Binder design against the Faecalicoccus protease Prp

The target was Prp, the ribosomal-processing cysteine protease from Faecalicoccus.

Target sequence: MIHISIHQTDEDCEITIDGHAQYAEPGKDIVCSAVSTLFDTLMSALQLSSSEVYEYEDPPKARIKRVDEWAGSSIDIFRIGVRGVEAQYPDYVSVSDW

Starting minibinder sequence: GPERLRGYIAVRSAAEAAYKAEVIRDVVRDMVAANPTMTAEVRGTVRGDVLIIDITYESDDPDAGDELVDRRSAALAQPPRNQ

Predicted complex (target, then binder):
């Protein structure tokens, strides 16, 4: 199961992606691919913000400091995307937004 | 194996990019000097209005990545000392 955590305070946001969907074999797992694409798209969009953005690898994690309007909107789109994957594949994806 | 941390920092000029890159390199150097098990390599690139800093590091401290972020952010928030 993939566990996605989104923690946003007044000015900062932390996103973590931990685990594997185990929907299909590695390389054929469309659920893992969907989440990875959403996260990579978010990281690309955040490069256009004035926020400080820090990207970790293995497991994927992002820390966004001084979230500006663009970053906030980009994070909101990410929320919509991962909640959509969770709704379609509830046994494979869990989102915690706190 | 080595860990990777990438930072994306908005910059308004080449001079600002060079200054912020030096601040980050100093933070990394100080961390490595203080932590005998830590090694780190820093690469910086400017693309448009963004300074991209890649840090490849190893450390026995599981919190090293978060500490790199916290120290970099704090140092970047300080005004230049020559002012």
């Amino acid at each position: 199961m993939i566990h996605i955590s989104i923690h946003q305070t007044d000015e900062d946001c932390e996103i973590t992606i931990d685990g594997h969907a185990q929907y299909a074999e590695p390389g054929k797992d469309i659920v893992c691919s969907a989440v990875s694409t959403l996260f990579d798209t978010l990281m690309s969009a955040l490069q256009l913000s004035s926020s400080e953005v820090y990207e970790y690898e293995d497991p994927p994690k992002a820390r966004i400091k001084r979230v500006d309007e663009w970053a906030g909107s980009s994070i909101d789109i990410f929320r919509i995307g991962v909640r959509g994957v969770e709704a379609q594949y509830p046994d494979y994806v869990s989102v915690s937004d706190w | 194996g080595p860990e990777r941390l990438r930072g994306y920092i908005a910059v308004r000029s080449a001079a600002e990019a060079a200054y912020k890159a030096e601040v980050i390199r100093d933070v990394v150097r100080d961390m490595v000097a203080a932590n005998p098990t830590m090694t780190a390599e820093v690469r910086g690139t400017v693309r448009g209005d963004v300074l991209i800093i890649d840090i490849t590091y190893e450390s026995d401290d599981p919190d090293a990545g978060d500490e790199l972020v916290d120290r970099r952010s704090a140092a970047l928030a300080q005004p230049p000392r020559n002012q």

All structures and binding effects described here are computed predictions, and none was measured in an experiment.

The first variant, E3D, left the modelled interaction about as strong as in the starting design. E3, on the binder's first strand, only grazed the target's E57 and D58, and the shorter aspartate made no lasting contact. There was apparently little to lose here, and the starting design remained the running best.

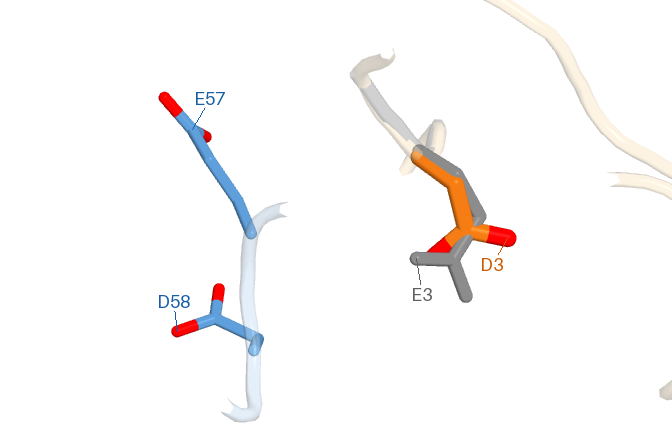
E3D near the target's E57 and D58, with the old side chain in gray, the new one in orange and target residues in blue. Only one of the repeated predictions is pictured each time, with dashes for its possible hydrogen bonds; the text goes by what most predictions agree on, which may be fewer bonds.

S73R made the modelled interaction much weaker. In the binder's second helix, S73 hydrogen-bonded to the target's E52 and rested against K65. Arginine lost that bond and brought a positive charge close to the positive K65. The neighbouring binder residue R72 gained a salt bridge to E52 and a hydrogen bond to Y54, but these evidently did not compensate. Serine was retained.

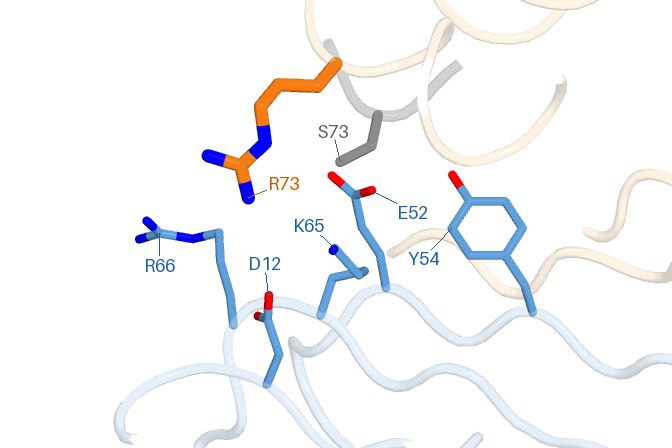
S73R among the target's D12, E52, Y54, K65 and R66.

V69F gave a far poorer predicted binder and was dropped. V69, also in the second helix, was nestled against the target's Y54, Y56 and R63. With phenylalanine, the binder could not be placed on the target with confidence, so the new contacts are unknown. A plausible reading is that a space suited to valine could not take an aromatic ring.

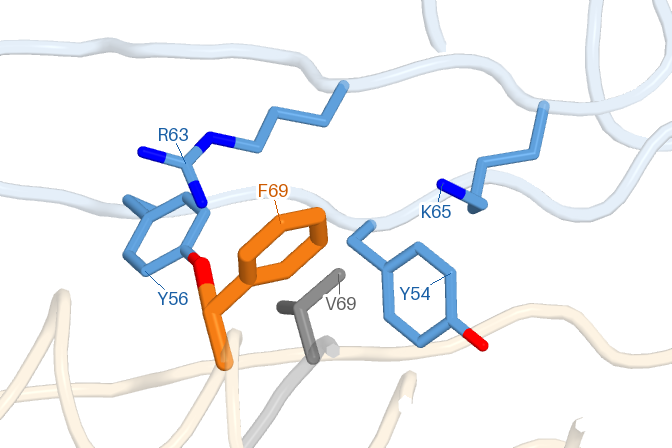
V69F with the target's Y54, Y56, R63 and K65.

With R4Q, predicted binding was essentially unchanged. R4, on the first strand, lay against the target's E57 and formed a salt bridge with it. Glutamine kept the packing without the charge pair, which suggests that the salt bridge added little. The change was not adopted.

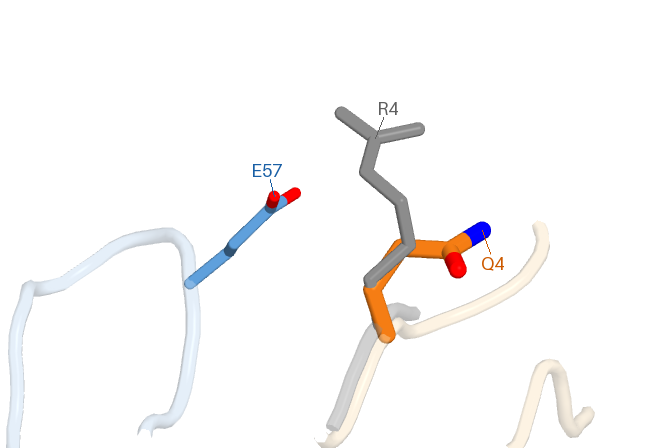
R4Q beside the target's E57.

Y8N weakened the modelled interaction sharply. The binder's Y8 joined the first strand to the target's V53 through a backbone hydrogen bond, while its side chain covered Q47 and V53 and hydrogen-bonded to E55. Asparagine preserved only the backbone bond, and farther away the binder's D66 stopped packing against the target's Y56. The short side chain probably could not reach the surface that tyrosine had covered, and Y8 stayed.

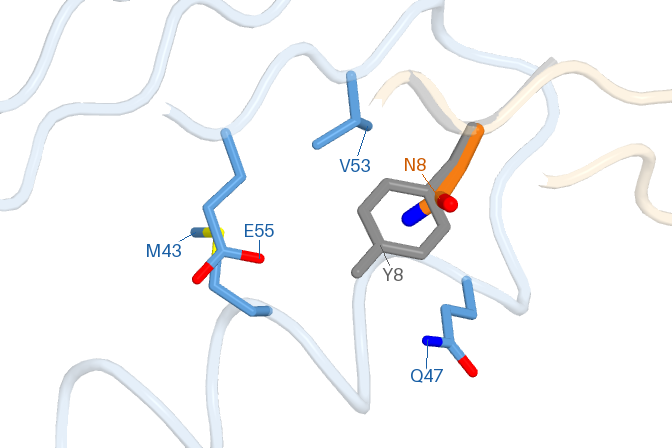
Y8N with the target's M43, Q47, V53 and E55.

I9F produced a better predicted binder. The isoleucine, next along the first strand, had no consistent contact with the target, whereas phenylalanine reached the target's E52 and Y54. Neighbouring side chains on a strand point to opposite sides, and the ring seems to have added useful packing on the face away from Y8. This variant became the running best, and I9F was carried forward.

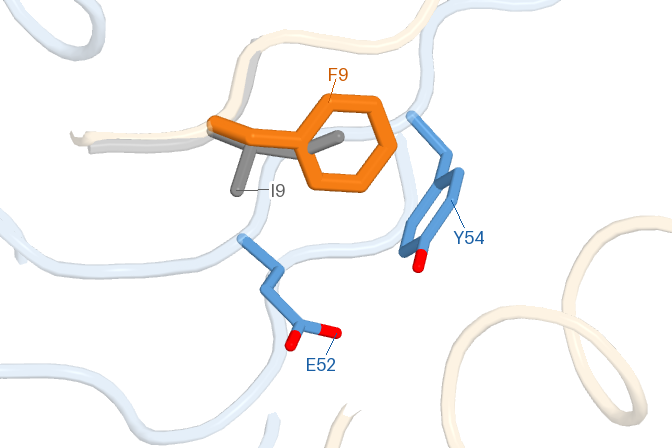
I9F beside the target's E52 and Y54.

Y8W made the modelled interaction weaker than in that new running best. Tryptophan kept the backbone bond to the target's V53 and the packing on Q47 and V53, and it also lay against M43 and E55. However, the hydrogen bond from tyrosine to E55 was gone. Broader coverage apparently did not make up for a well-placed polar tip, and the change was discarded.

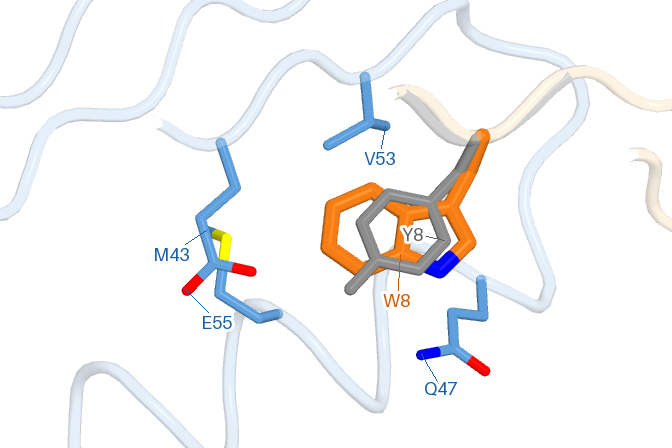
Y8W with the target's M43, Q47, V53 and E55.

E67R made no appreciable difference to predicted binding. Although this position lies in the binder's second helix, neither glutamate nor arginine held a contact with the target, which probably explains why reversing the charge mattered so little. The running best was unchanged.

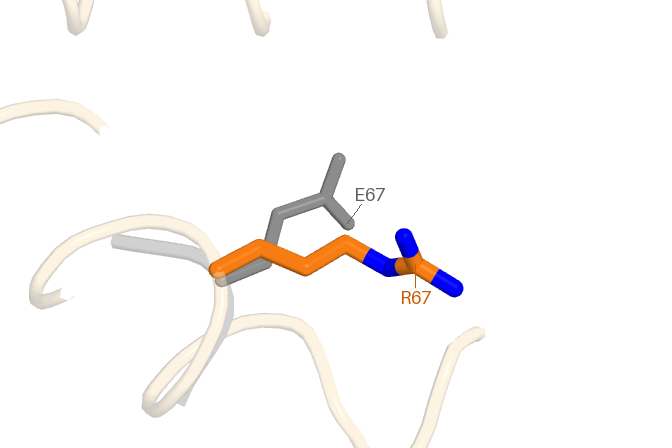
E67R, with no target residue near enough to be shown.

S73F was a much poorer predicted binder and was set aside. Phenylalanine lay against the target's K65 and R66 but could not form the hydrogen bond that serine made to E52. Arginine had also been costly here, so charge repulsion alone could not explain both results. Each replacement was bulky and each lost the E52 bond, suggesting a need for a small hydrogen-bonding side chain.

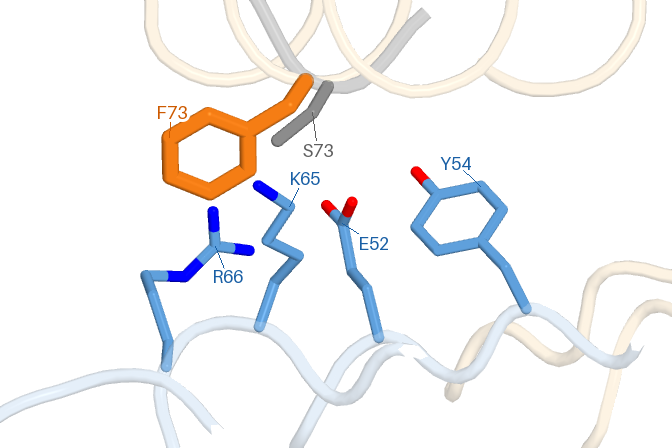
S73F among the target's E52, Y54, K65 and R66.

After E22Q, the modelled interaction stayed about the same. This position in the binder's first helix made no regular contact with the target before or after its charge was removed. The change was not kept.

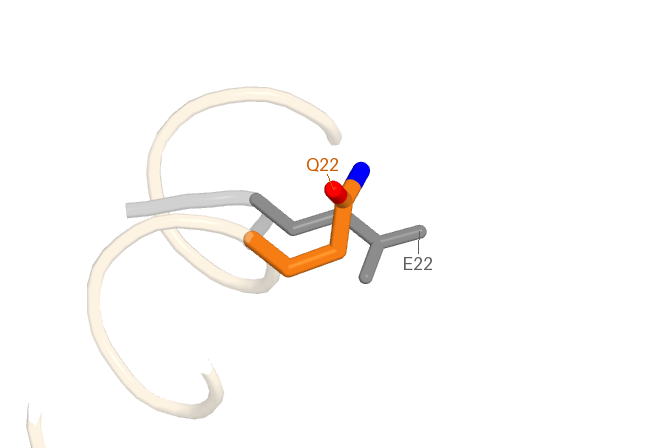
E22Q, with no target residue within drawing range.

R4H was neither a better nor a poorer predicted binder. In the running best, R4 packed against the target's E57 and engaged it through both a salt bridge and a backbone hydrogen bond. Histidine retained only the packing. As with glutamine, that seemed to be enough, and arginine was left in place.

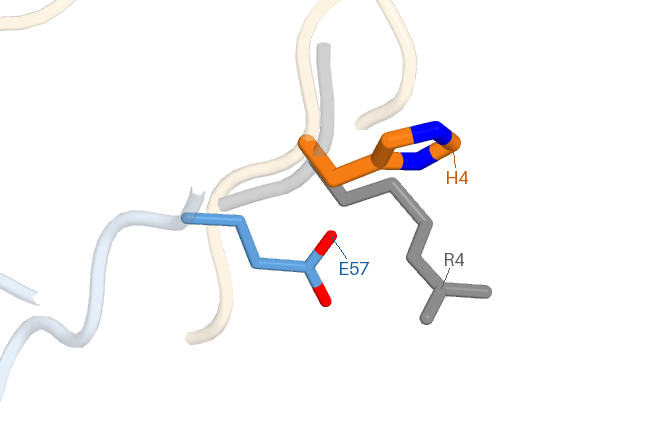
R4H beside the target's E57.

R4K also left predicted binding about level, and it was not adopted. Lysine preserved the positive charge, yet it only rested against the target's E57, without arginine's salt bridge or backbone bond. Since glutamine, histidine and lysine were all tolerated, this end of the binder's strand appeared not to depend on any particular polar contact.

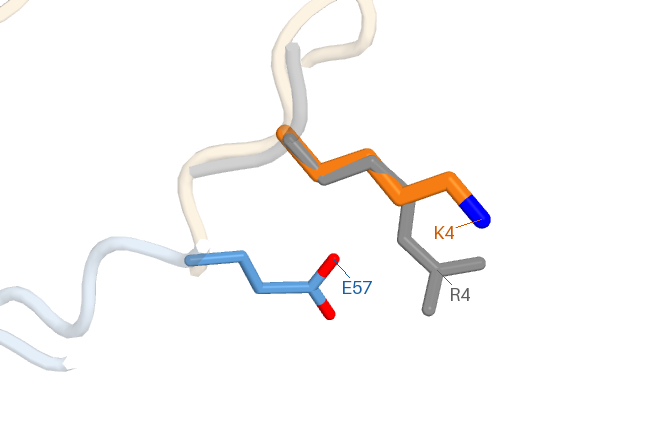
R4K beside the target's E57.

R72I strengthened the modelled interaction. In the binder's second helix, the old and new residues both packed against the target's Y54, so the contacts alone do not explain the gain. One possibility is that a compact hydrophobic side chain suited the tyrosine ring better than a flexible, charged one. The variant became the running best, now carrying I9F+R72I.

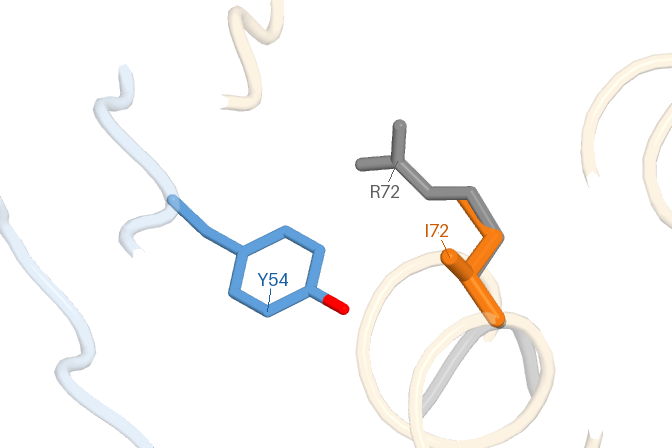
R72I against the target's Y54.

D66W gave a poorer predicted binder and was not carried forward. D66, in the second helix, formed salt bridges with the target's K61 and R63, packed against and hydrogen-bonded to Y56, and made a hydrogen bond to R63 involving the backbone. Tryptophan kept that last bond and lay against E14 and R63, but gave up the salt bridges and the Y56 contacts. Nearby, the binder's G65 gained a backbone hydrogen bond to Y56, and its D70 gained a salt bridge to K65. These apparently could not replace a carboxylate set between positive residues.

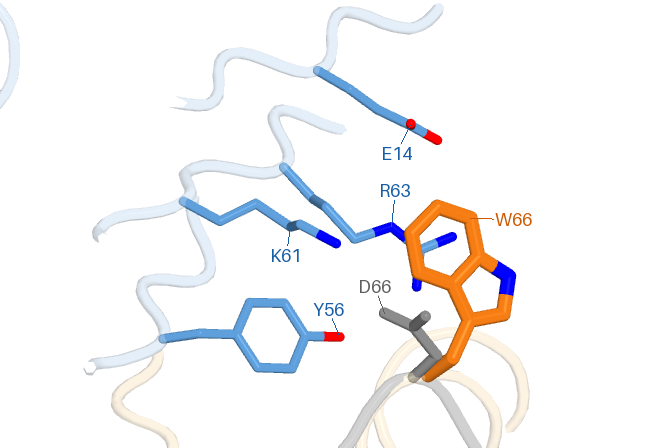
D66W with the target's E14, Y56, K61 and R63.

Y8K left the modelled interaction roughly as strong as in the running best. Like tyrosine, lysine packed against the target's Q47 and V53 and kept the backbone bond to V53. It lost the bond to E55, but hydrogen-bonded to the backbone of L46, S49 and S51 and to the S49 side chain. Taken with asparagine and tryptophan, this suggests that the position needed both reach and a polar tip with a partner, though not necessarily a ring. Tyrosine was retained.

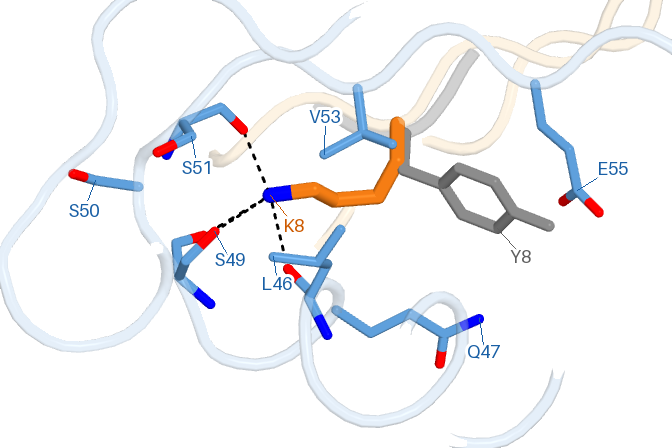
Y8K among the target's L46, Q47, S49, S50, S51, V53 and E55.

R6K had no notable effect on predicted binding. This residue on the binder's first strand met the target through a backbone hydrogen bond to E55, which lysine made just as arginine had. A main-chain contact would be expected to survive such a conservative swap, and the running best stood.

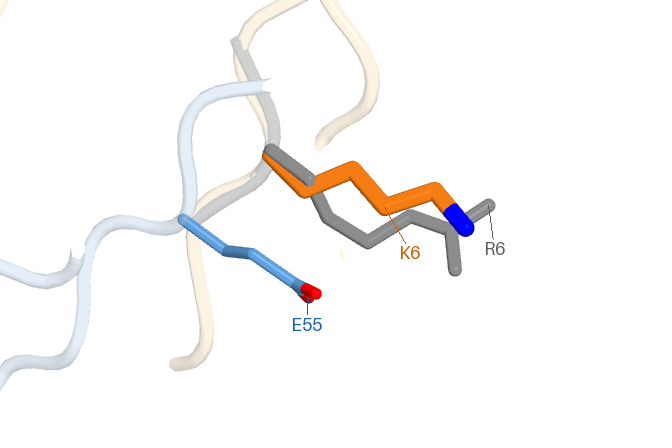
R6K beside the target's E55.

With D66P, the modelled interaction became much weaker, and the change was discarded. Proline only brushed the target's Y56 and R63, losing aspartate's salt bridges and hydrogen bonds. The binder's D70 again picked up a salt bridge to K65 without rescuing the result. Proline lacks both a charge and a backbone NH, and it lost even the R63 bond and the packing that tryptophan offered, which may explain the larger cost.

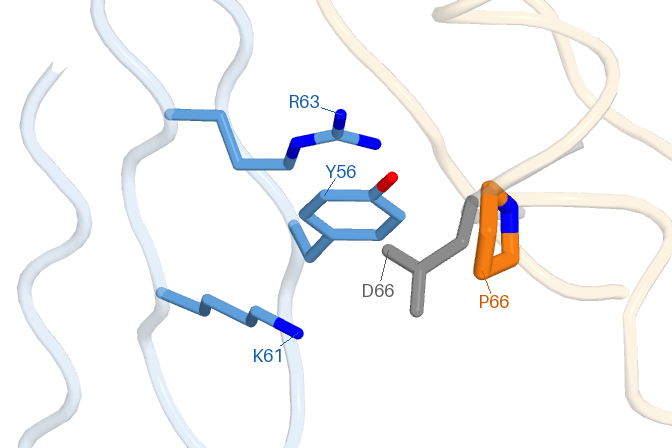
D66P with the target's Y56, K61 and R63.

The best design overall carried I9F+R72I. It was a far better predicted binder than the starting design, and its interface was modelled with confidence.

Final sequence: GPERLRGYFAVRSAAEAAYKAEVIRDVVRDMVAANPTMTAEVRGTVRGDVLIIDITYESDDPDAGDELVDRISAALAQPPRNQ

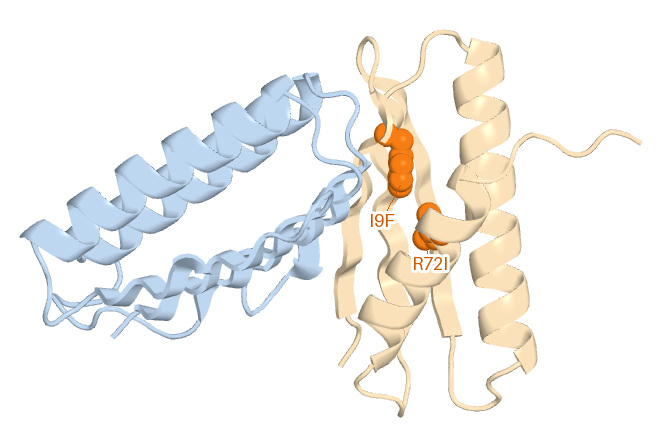
The whole final complex, with the target in pale blue, the binder in pale orange and the side chains that differ from the start as orange spheres.

The predictions favored a binder that paired a strand with the target's V53, E55 and E57, through the backbone at binder positions 8, 6 and 4, and laid a helix over Y54, Y56, R63 and K65. Both gains placed a hydrophobic side chain against the target's Y54: phenylalanine at binder position 9 and isoleucine at 72. Binder position 8 did best with a long side chain that covered the target's Q47 and V53 and ended in a hydrogen-bonding group, as tyrosine and lysine did.

Along the binder's helix, the predictions favored aspartate at 66 for the target's K61, R63 and Y56, a compact valine at 69, and a small serine at 73 for the target's E52. The binder's L5 also packed against Y56 and its D70 paired with R63, but neither was varied. The changes tried at binder positions 3, 4, 6, 22 and 67 mattered little. The predictions argued against bulky residues at 69 and 73, against losing the carboxylate at 66, especially to proline, and against a side chain at 8 that was too short or left without a hydrogen-bond partner.